Student: Which surface of the target, a riboflavin kinase from Betaproteobacteria, does this minibinder cover?
Target: MLSTATSLELEGEVAPGLGEGSRFTAIDWVIAEFRRKLGFIPWPGTFNLRMRGDAWDWARTRLRTATGIAITPRDGFCAAKCFGVHIAGHLTGAVVFPEMPDYPDDKFEIVAPLPIREALGLQDGDLVNLRLDLAMSARSNAAAA
Starting binder: MSERDERLVRRMRRLIRALMRRIGFYDEEIEEALIEQFRFELFLYGVDPESEREILEELRREAREILRRLKRRRRR

Tutor: Two binder helices, joined by a loop, lie across the target's strand from His90 to Gly93, the loops bearing Phe40, Trp43 and Pro113, and the helix holding Glu118 and Ala119. Every structure and effect here is a computed prediction, with no binding measurements behind it.

Student: What does A33V do in the second helix?

Tutor: Predicted affinity falls. Alanine rests against the target's Trp43, and valine also reaches Leu114, but the binder's Leu34 loses its own contact with Leu114. The branched side chain may crowd this spot.

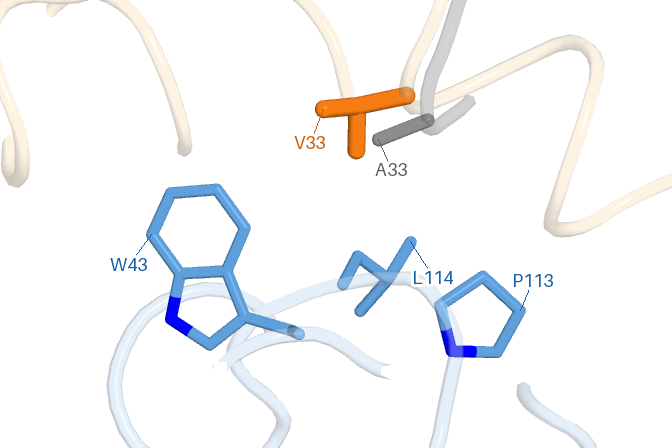
A33V beside target Trp43, Pro113 and Leu114, with the old side chain gray, the new one orange and target residues blue. Dashes in these pictures mark polar contacts in a single prediction; a bond that most other predictions lack is treated as absent in the text.

Student: And L15V, in the first helix?

Tutor: It brings a steep fall in predicted affinity. Leucine lies against the target's Leu91, whereas the valine variant cannot be placed reliably. Valine is shorter and less suited to helices, which might contribute.

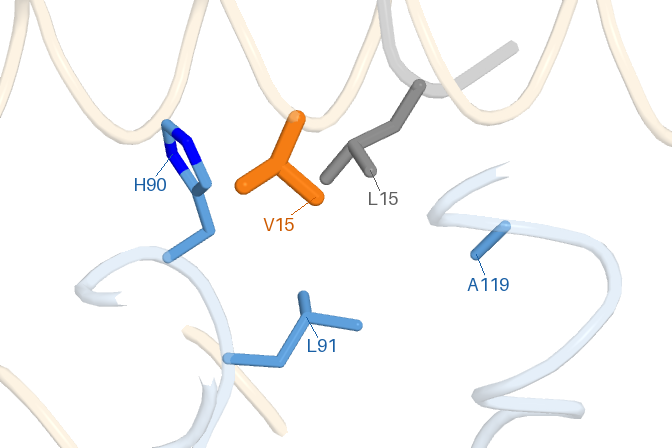
L15V with target His90, Leu91 and Ala119.

Student: What about E41Q, in the second helix?

Tutor: Predicted affinity falls. Glutamine keeps glutamate's contact with the target's Thr92 and adds a hydrogen bond to the His90 backbone, but the binder's Arg11 loses its bond to that backbone. That exchange, or the missing negative charge, may be the cost.

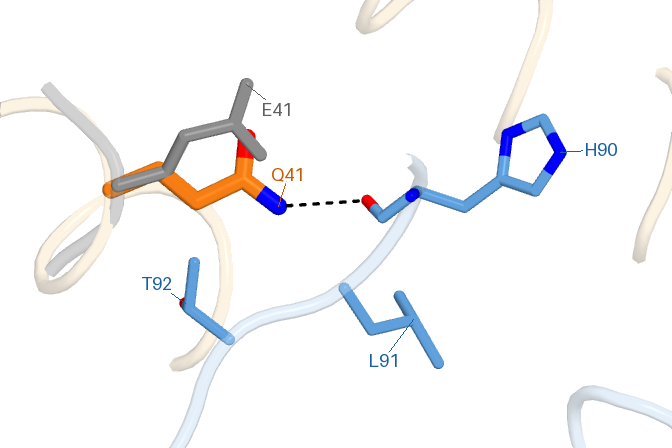
E41Q with target His90, Leu91 and Thr92.

Student: How does F43R fare, further along that helix?

Tutor: Predicted affinity rises, and this candidate becomes the parent sequence. Phenylalanine only grazes the target's Met136 and Ser140, while arginine reaches Ala144, and the first helix gains contacts with Ala119. A long, polar side chain probably suits this edge better than a poorly buried ring.

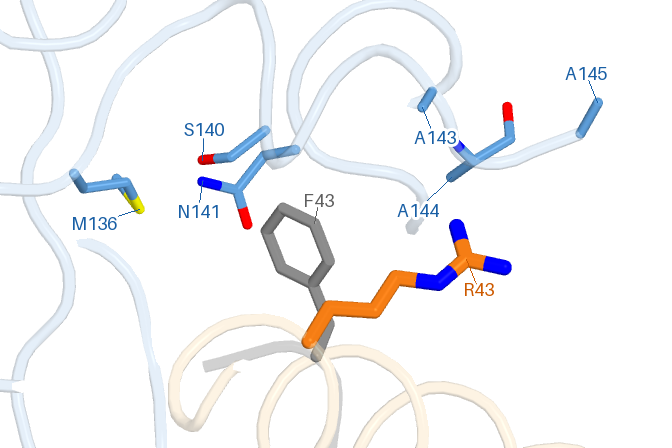
F43R with target Met136, Ser140 and Ala144.

Student: What happens with L15S?

Tutor: Predicted affinity falls sharply. Leucine touches the target's Leu91 and Ala119; serine instead hydrogen-bonds to His90. The binder shifts, and its Arg11 lets go of His90. In this parent sequence, the new bond apparently cannot make up for the disturbance.

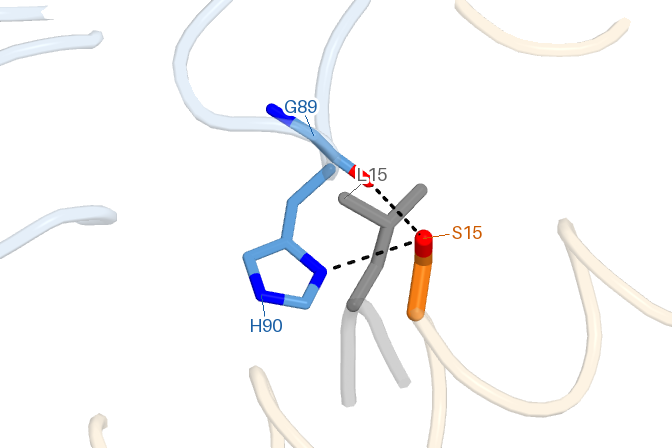
L15S with target Gly89 and His90, the old binder overlaid on the new pose.

Student: And A33G?

Tutor: Here predicted affinity rises, so the substitution is kept. In the parent sequence alanine meets the target's Pro113 and Leu114, which glycine scarcely brushes, while the binder's Glu29 gains contact with Trp43. Glycine usually destabilizes helices, but together with the valine result, this suggests that less bulk helps the helix settle here.

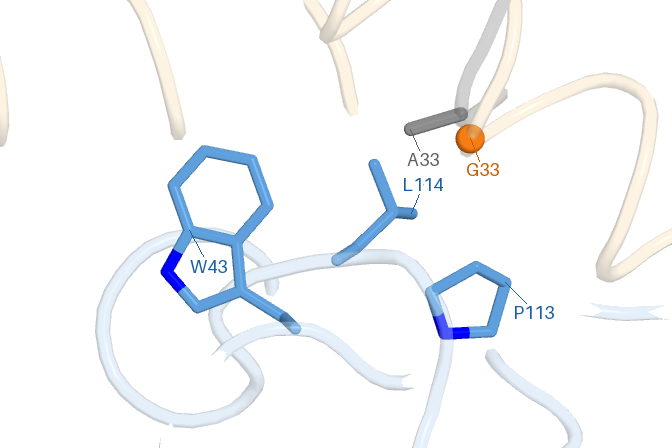
A33G with target Trp43, Pro113 and Leu114.

Student: What does L19V do in the first helix?

Tutor: There is a large fall in predicted affinity. Leucine spans the target's Pro115, Glu118 and Ala119, but valine only skims Ala119, and the binder's Arg11 and Arg14 lose contacts with His90. Leucine's extra reach seems to help seat this helix.

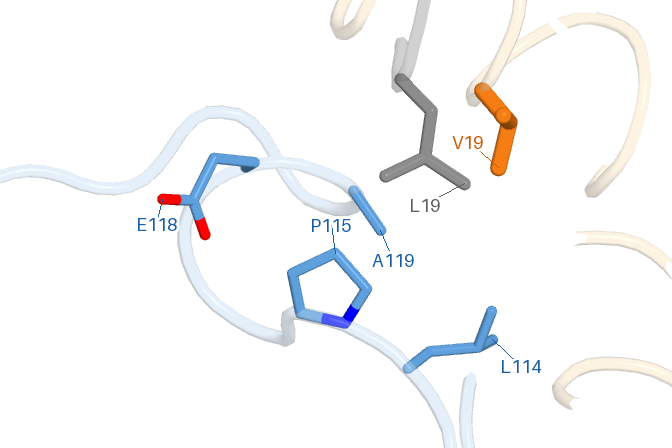
L19V with target Pro115, Glu118 and Ala119.

Student: How about E29R, in the second helix?

Tutor: Predicted affinity falls. Arginine keeps glutamate's contact with the target's Trp43 and adds hydrogen bonds to the backbone of Ile41 and Pro42, while the binder's Phe40 loses Met136. Extra hydrogen bonds do not guarantee a better interface.

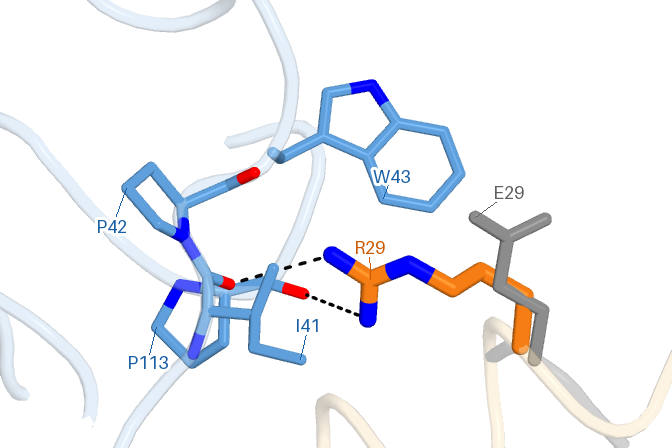
E29R with target Ile41, Pro42 and Trp43.

Student: And E36Q, in the same helix?

Tutor: Predicted affinity falls again. Both side chains touch the target's Phe40 and Pro113 and hydrogen-bond to the Ile41 backbone, so local contacts don't explain it. Further away, the first helix loses contacts with the target's His90 and Ala119.

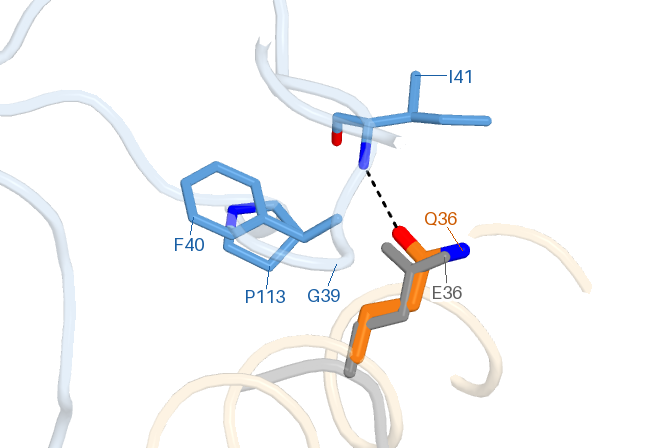
E36Q with target Phe40, Ile41 and Pro113.

Student: What about G24E, in the connecting loop?

Tutor: Predicted affinity falls a long way. Neither residue keeps steady contact with the target, yet the binder's Arg11 and Arg14 lose contacts with His90. Glycine can adopt backbone angles that strain other residues, so the turn between the helices may need it.

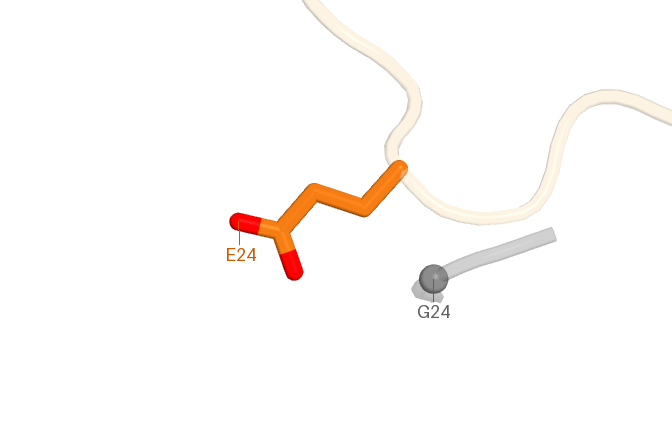
G24E, with no target residue near enough to draw.

Student: What does F40Q/L44H do in the second helix?

Tutor: Predicted affinity falls heavily. The binder's Phe40 nestles among the target's Leu38, Phe40, Thr92, Gly93 and Met136, and its Leu44 touches Gly84 and Met136. With both replaced, no dependable placement emerges. Polar groups probably suit this largely nonpolar patch poorly, though neither substitution can be blamed individually.

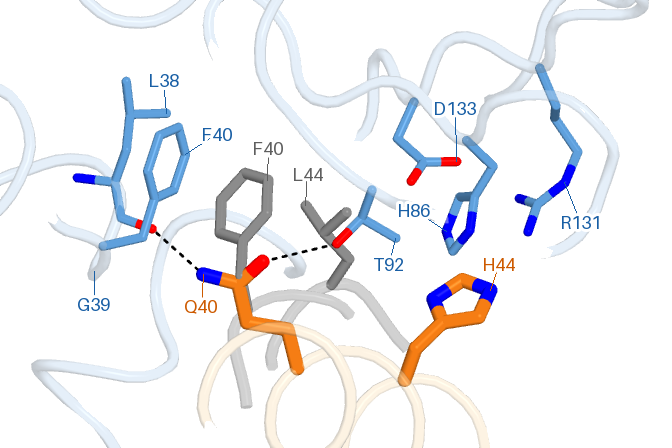
F40Q/L44H with target Leu38, Phe40, His86 and Thr92.

Student: And R11W/F40Y, one in each helix?

Tutor: The fall in predicted affinity is large. Arginine's hydrogen bond to the target's His90 backbone disappears, and tryptophan finds no steady partner. Tyrosine retains only Thr92 from phenylalanine's broad patch, and the binder shifts. Its hydroxyl may be hard to bury, but the two effects cannot be separated.

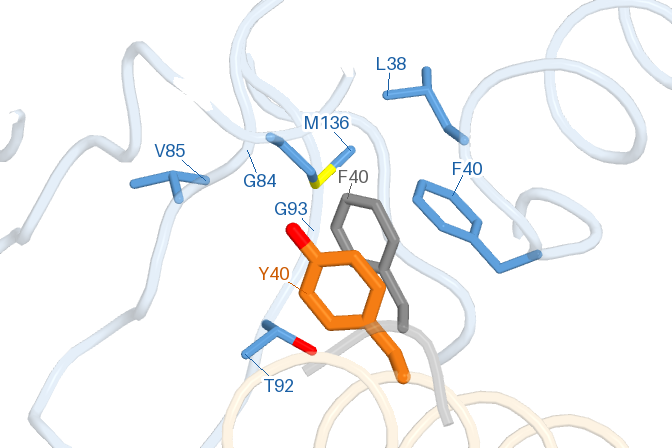
F40Y with target Leu38, Phe40, Thr92 and Met136.

Student: What does L15S do now that the parent sequence carries Gly33?

Tutor: Predicted affinity is essentially unchanged, and the parent sequence stays. Serine again trades the target's Leu91 and Ala119 for a hydrogen bond to His90, and the binder's Leu19 picks up Leu91. That also happened before, so these contacts don't explain the milder result; the cost seems to depend on the surrounding sequence.

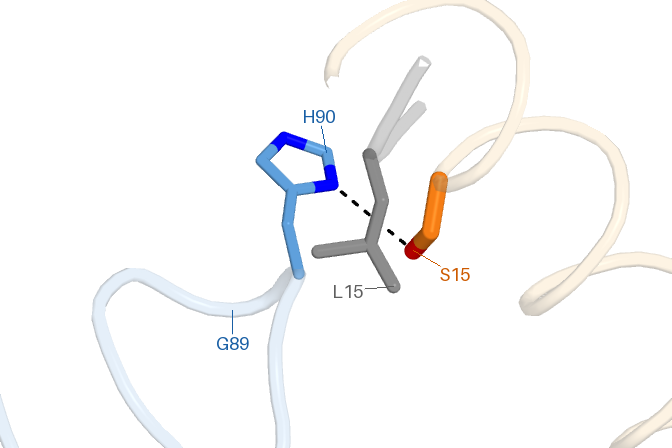
L15S with target Gly89 and His90, the old binder superimposed on the new pose.

Student: How does E41R fare?

Tutor: Predicted affinity falls steeply. Glutamate touches and hydrogen-bonds to the target's Thr92, while arginine leaves the binder's position uncertain. Since glutamine also did worse, this site plausibly prefers a negative charge, and arginine's bulk may add to the problem.

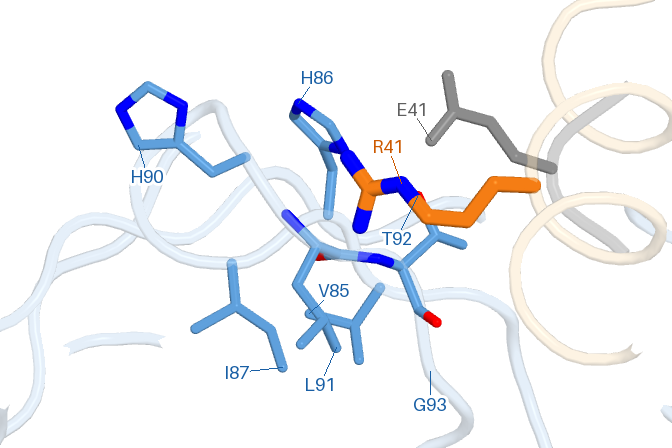
E41R with target His86, His90 and Thr92, the variant overlaid on the earlier pose.

Student: And R22N/E29R?

Tutor: Predicted affinity rises, making this the new parent sequence. Arg22 lay against the target's Glu118 and Gly121; asparagine hydrogen-bonds to the Ala119 backbone and touches Leu120 and Gly121. Arg29 keeps the target's Trp43 and adds Pro44, while the binder's Phe25 gains Trp43 and Pro115. E29R alone was unfavorable, which points to the short amide at position 22, but whether it would help without Arg29 is unknown.

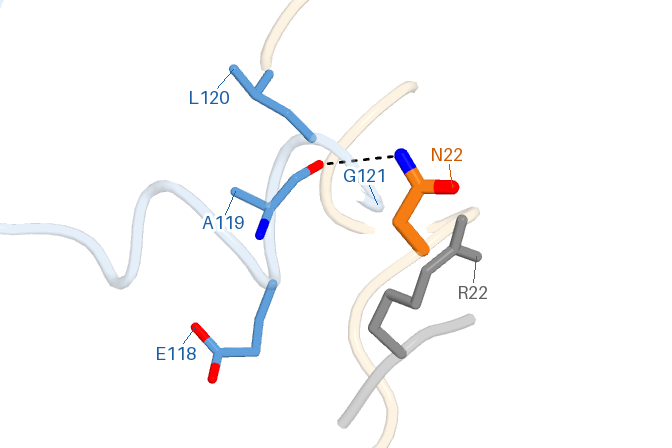
R22N with target Glu118, Ala119, Leu120 and Gly121.

Student: What about L34A, in the second helix?

Tutor: Predicted affinity falls. Leucine sits against the target's Leu114, which alanine hardly reaches. The binder's Leu15 and Ile30 take up contact there, but its Phe25 loses Trp43 and Pro115. A larger hydrophobic side chain appears to fill this space better.

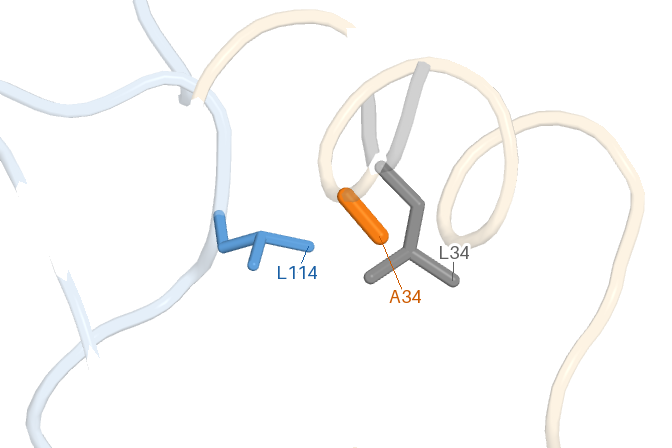
L34A with target Leu114.

Student: And L15R?

Tutor: Predicted affinity holds about level, so leucine stays. Arginine gives up the target's Leu91 to lie along His90 and hydrogen-bond to its backbone. The binder's Leu19 takes over Leu91, while its Asn22 loses Leu120 and Gly121. Gains and losses may roughly cancel.

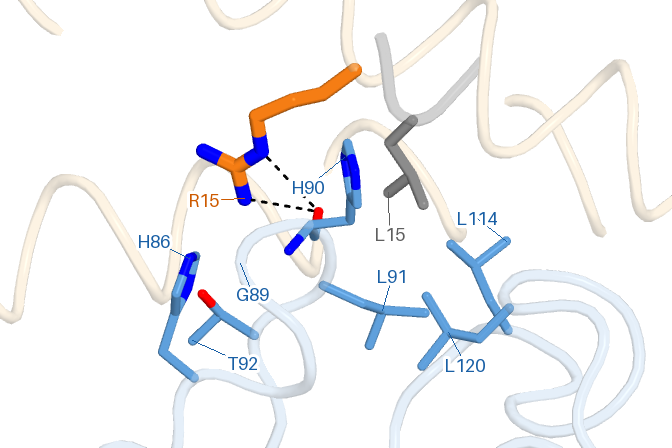
L15R with target His90 and Leu91.

Student: What does G24E do in this parent sequence?

Tutor: Once more, predicted affinity falls sharply. Position 24 still has no steady target contact, but the neighboring Phe25 loses the target's Trp43 and Pro115. That again suggests a role for glycine in shaping the loop.

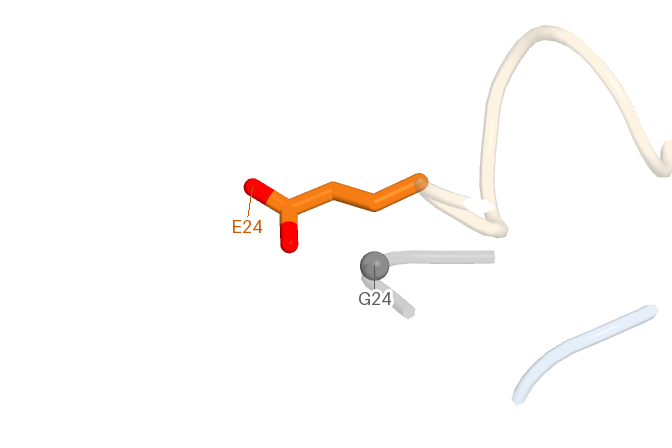
G24E, with no target residue close enough to show.

Student: Which design comes out best overall?

Tutor: The one carrying R22N/E29R/A33G/F43R, whose predicted affinity is far above the start and whose interface is modelled with confidence.
Final binder: MSERDERLVRRMRRLIRALMRNIGFYDERIEEGLIEQFRFELRLYGVDPESEREILEELRREAREILRRLKRRRRR

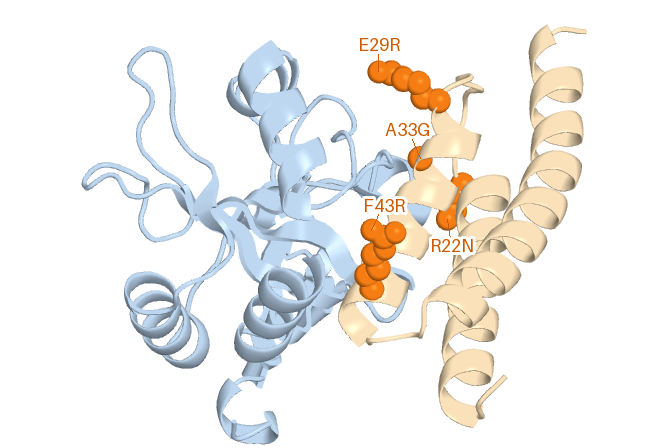
The final complex, with the target pale blue, the binder pale orange and side chains that differ from the start as orange spheres.

Student: So what does this target want from a binder?

Tutor: The predictions favor a hydrophobic center: binder Phe40 against the target's Leu38, Phe40 and Thr92, with Leu44 by Met136, although those two were only changed in double substitutions. They also favor full-length leucines at 19 and 34, facing the target's Ala119 and Leu114. Leucine at 15 is a dependable partner for the target's Leu91, though later parent sequences tolerate serine or arginine.

Around that center, they favor glutamates at binder positions 36 and 41, bonding to the target's Ile41 and Thr92, and arginine at 43 on the edge. Asn22, at the target's Ala119 backbone, is favored together with Arg29 by Trp43. Glycine is preferred at 33, where room seems scarce, and at 24 in the turn.

The predictions argue against shortening those leucines, adding bulk at 33, neutralizing either glutamate, reversing the charge at 41, or making the center polar. They also caution against trusting a new hydrogen bond without checking which contacts are lost elsewhere.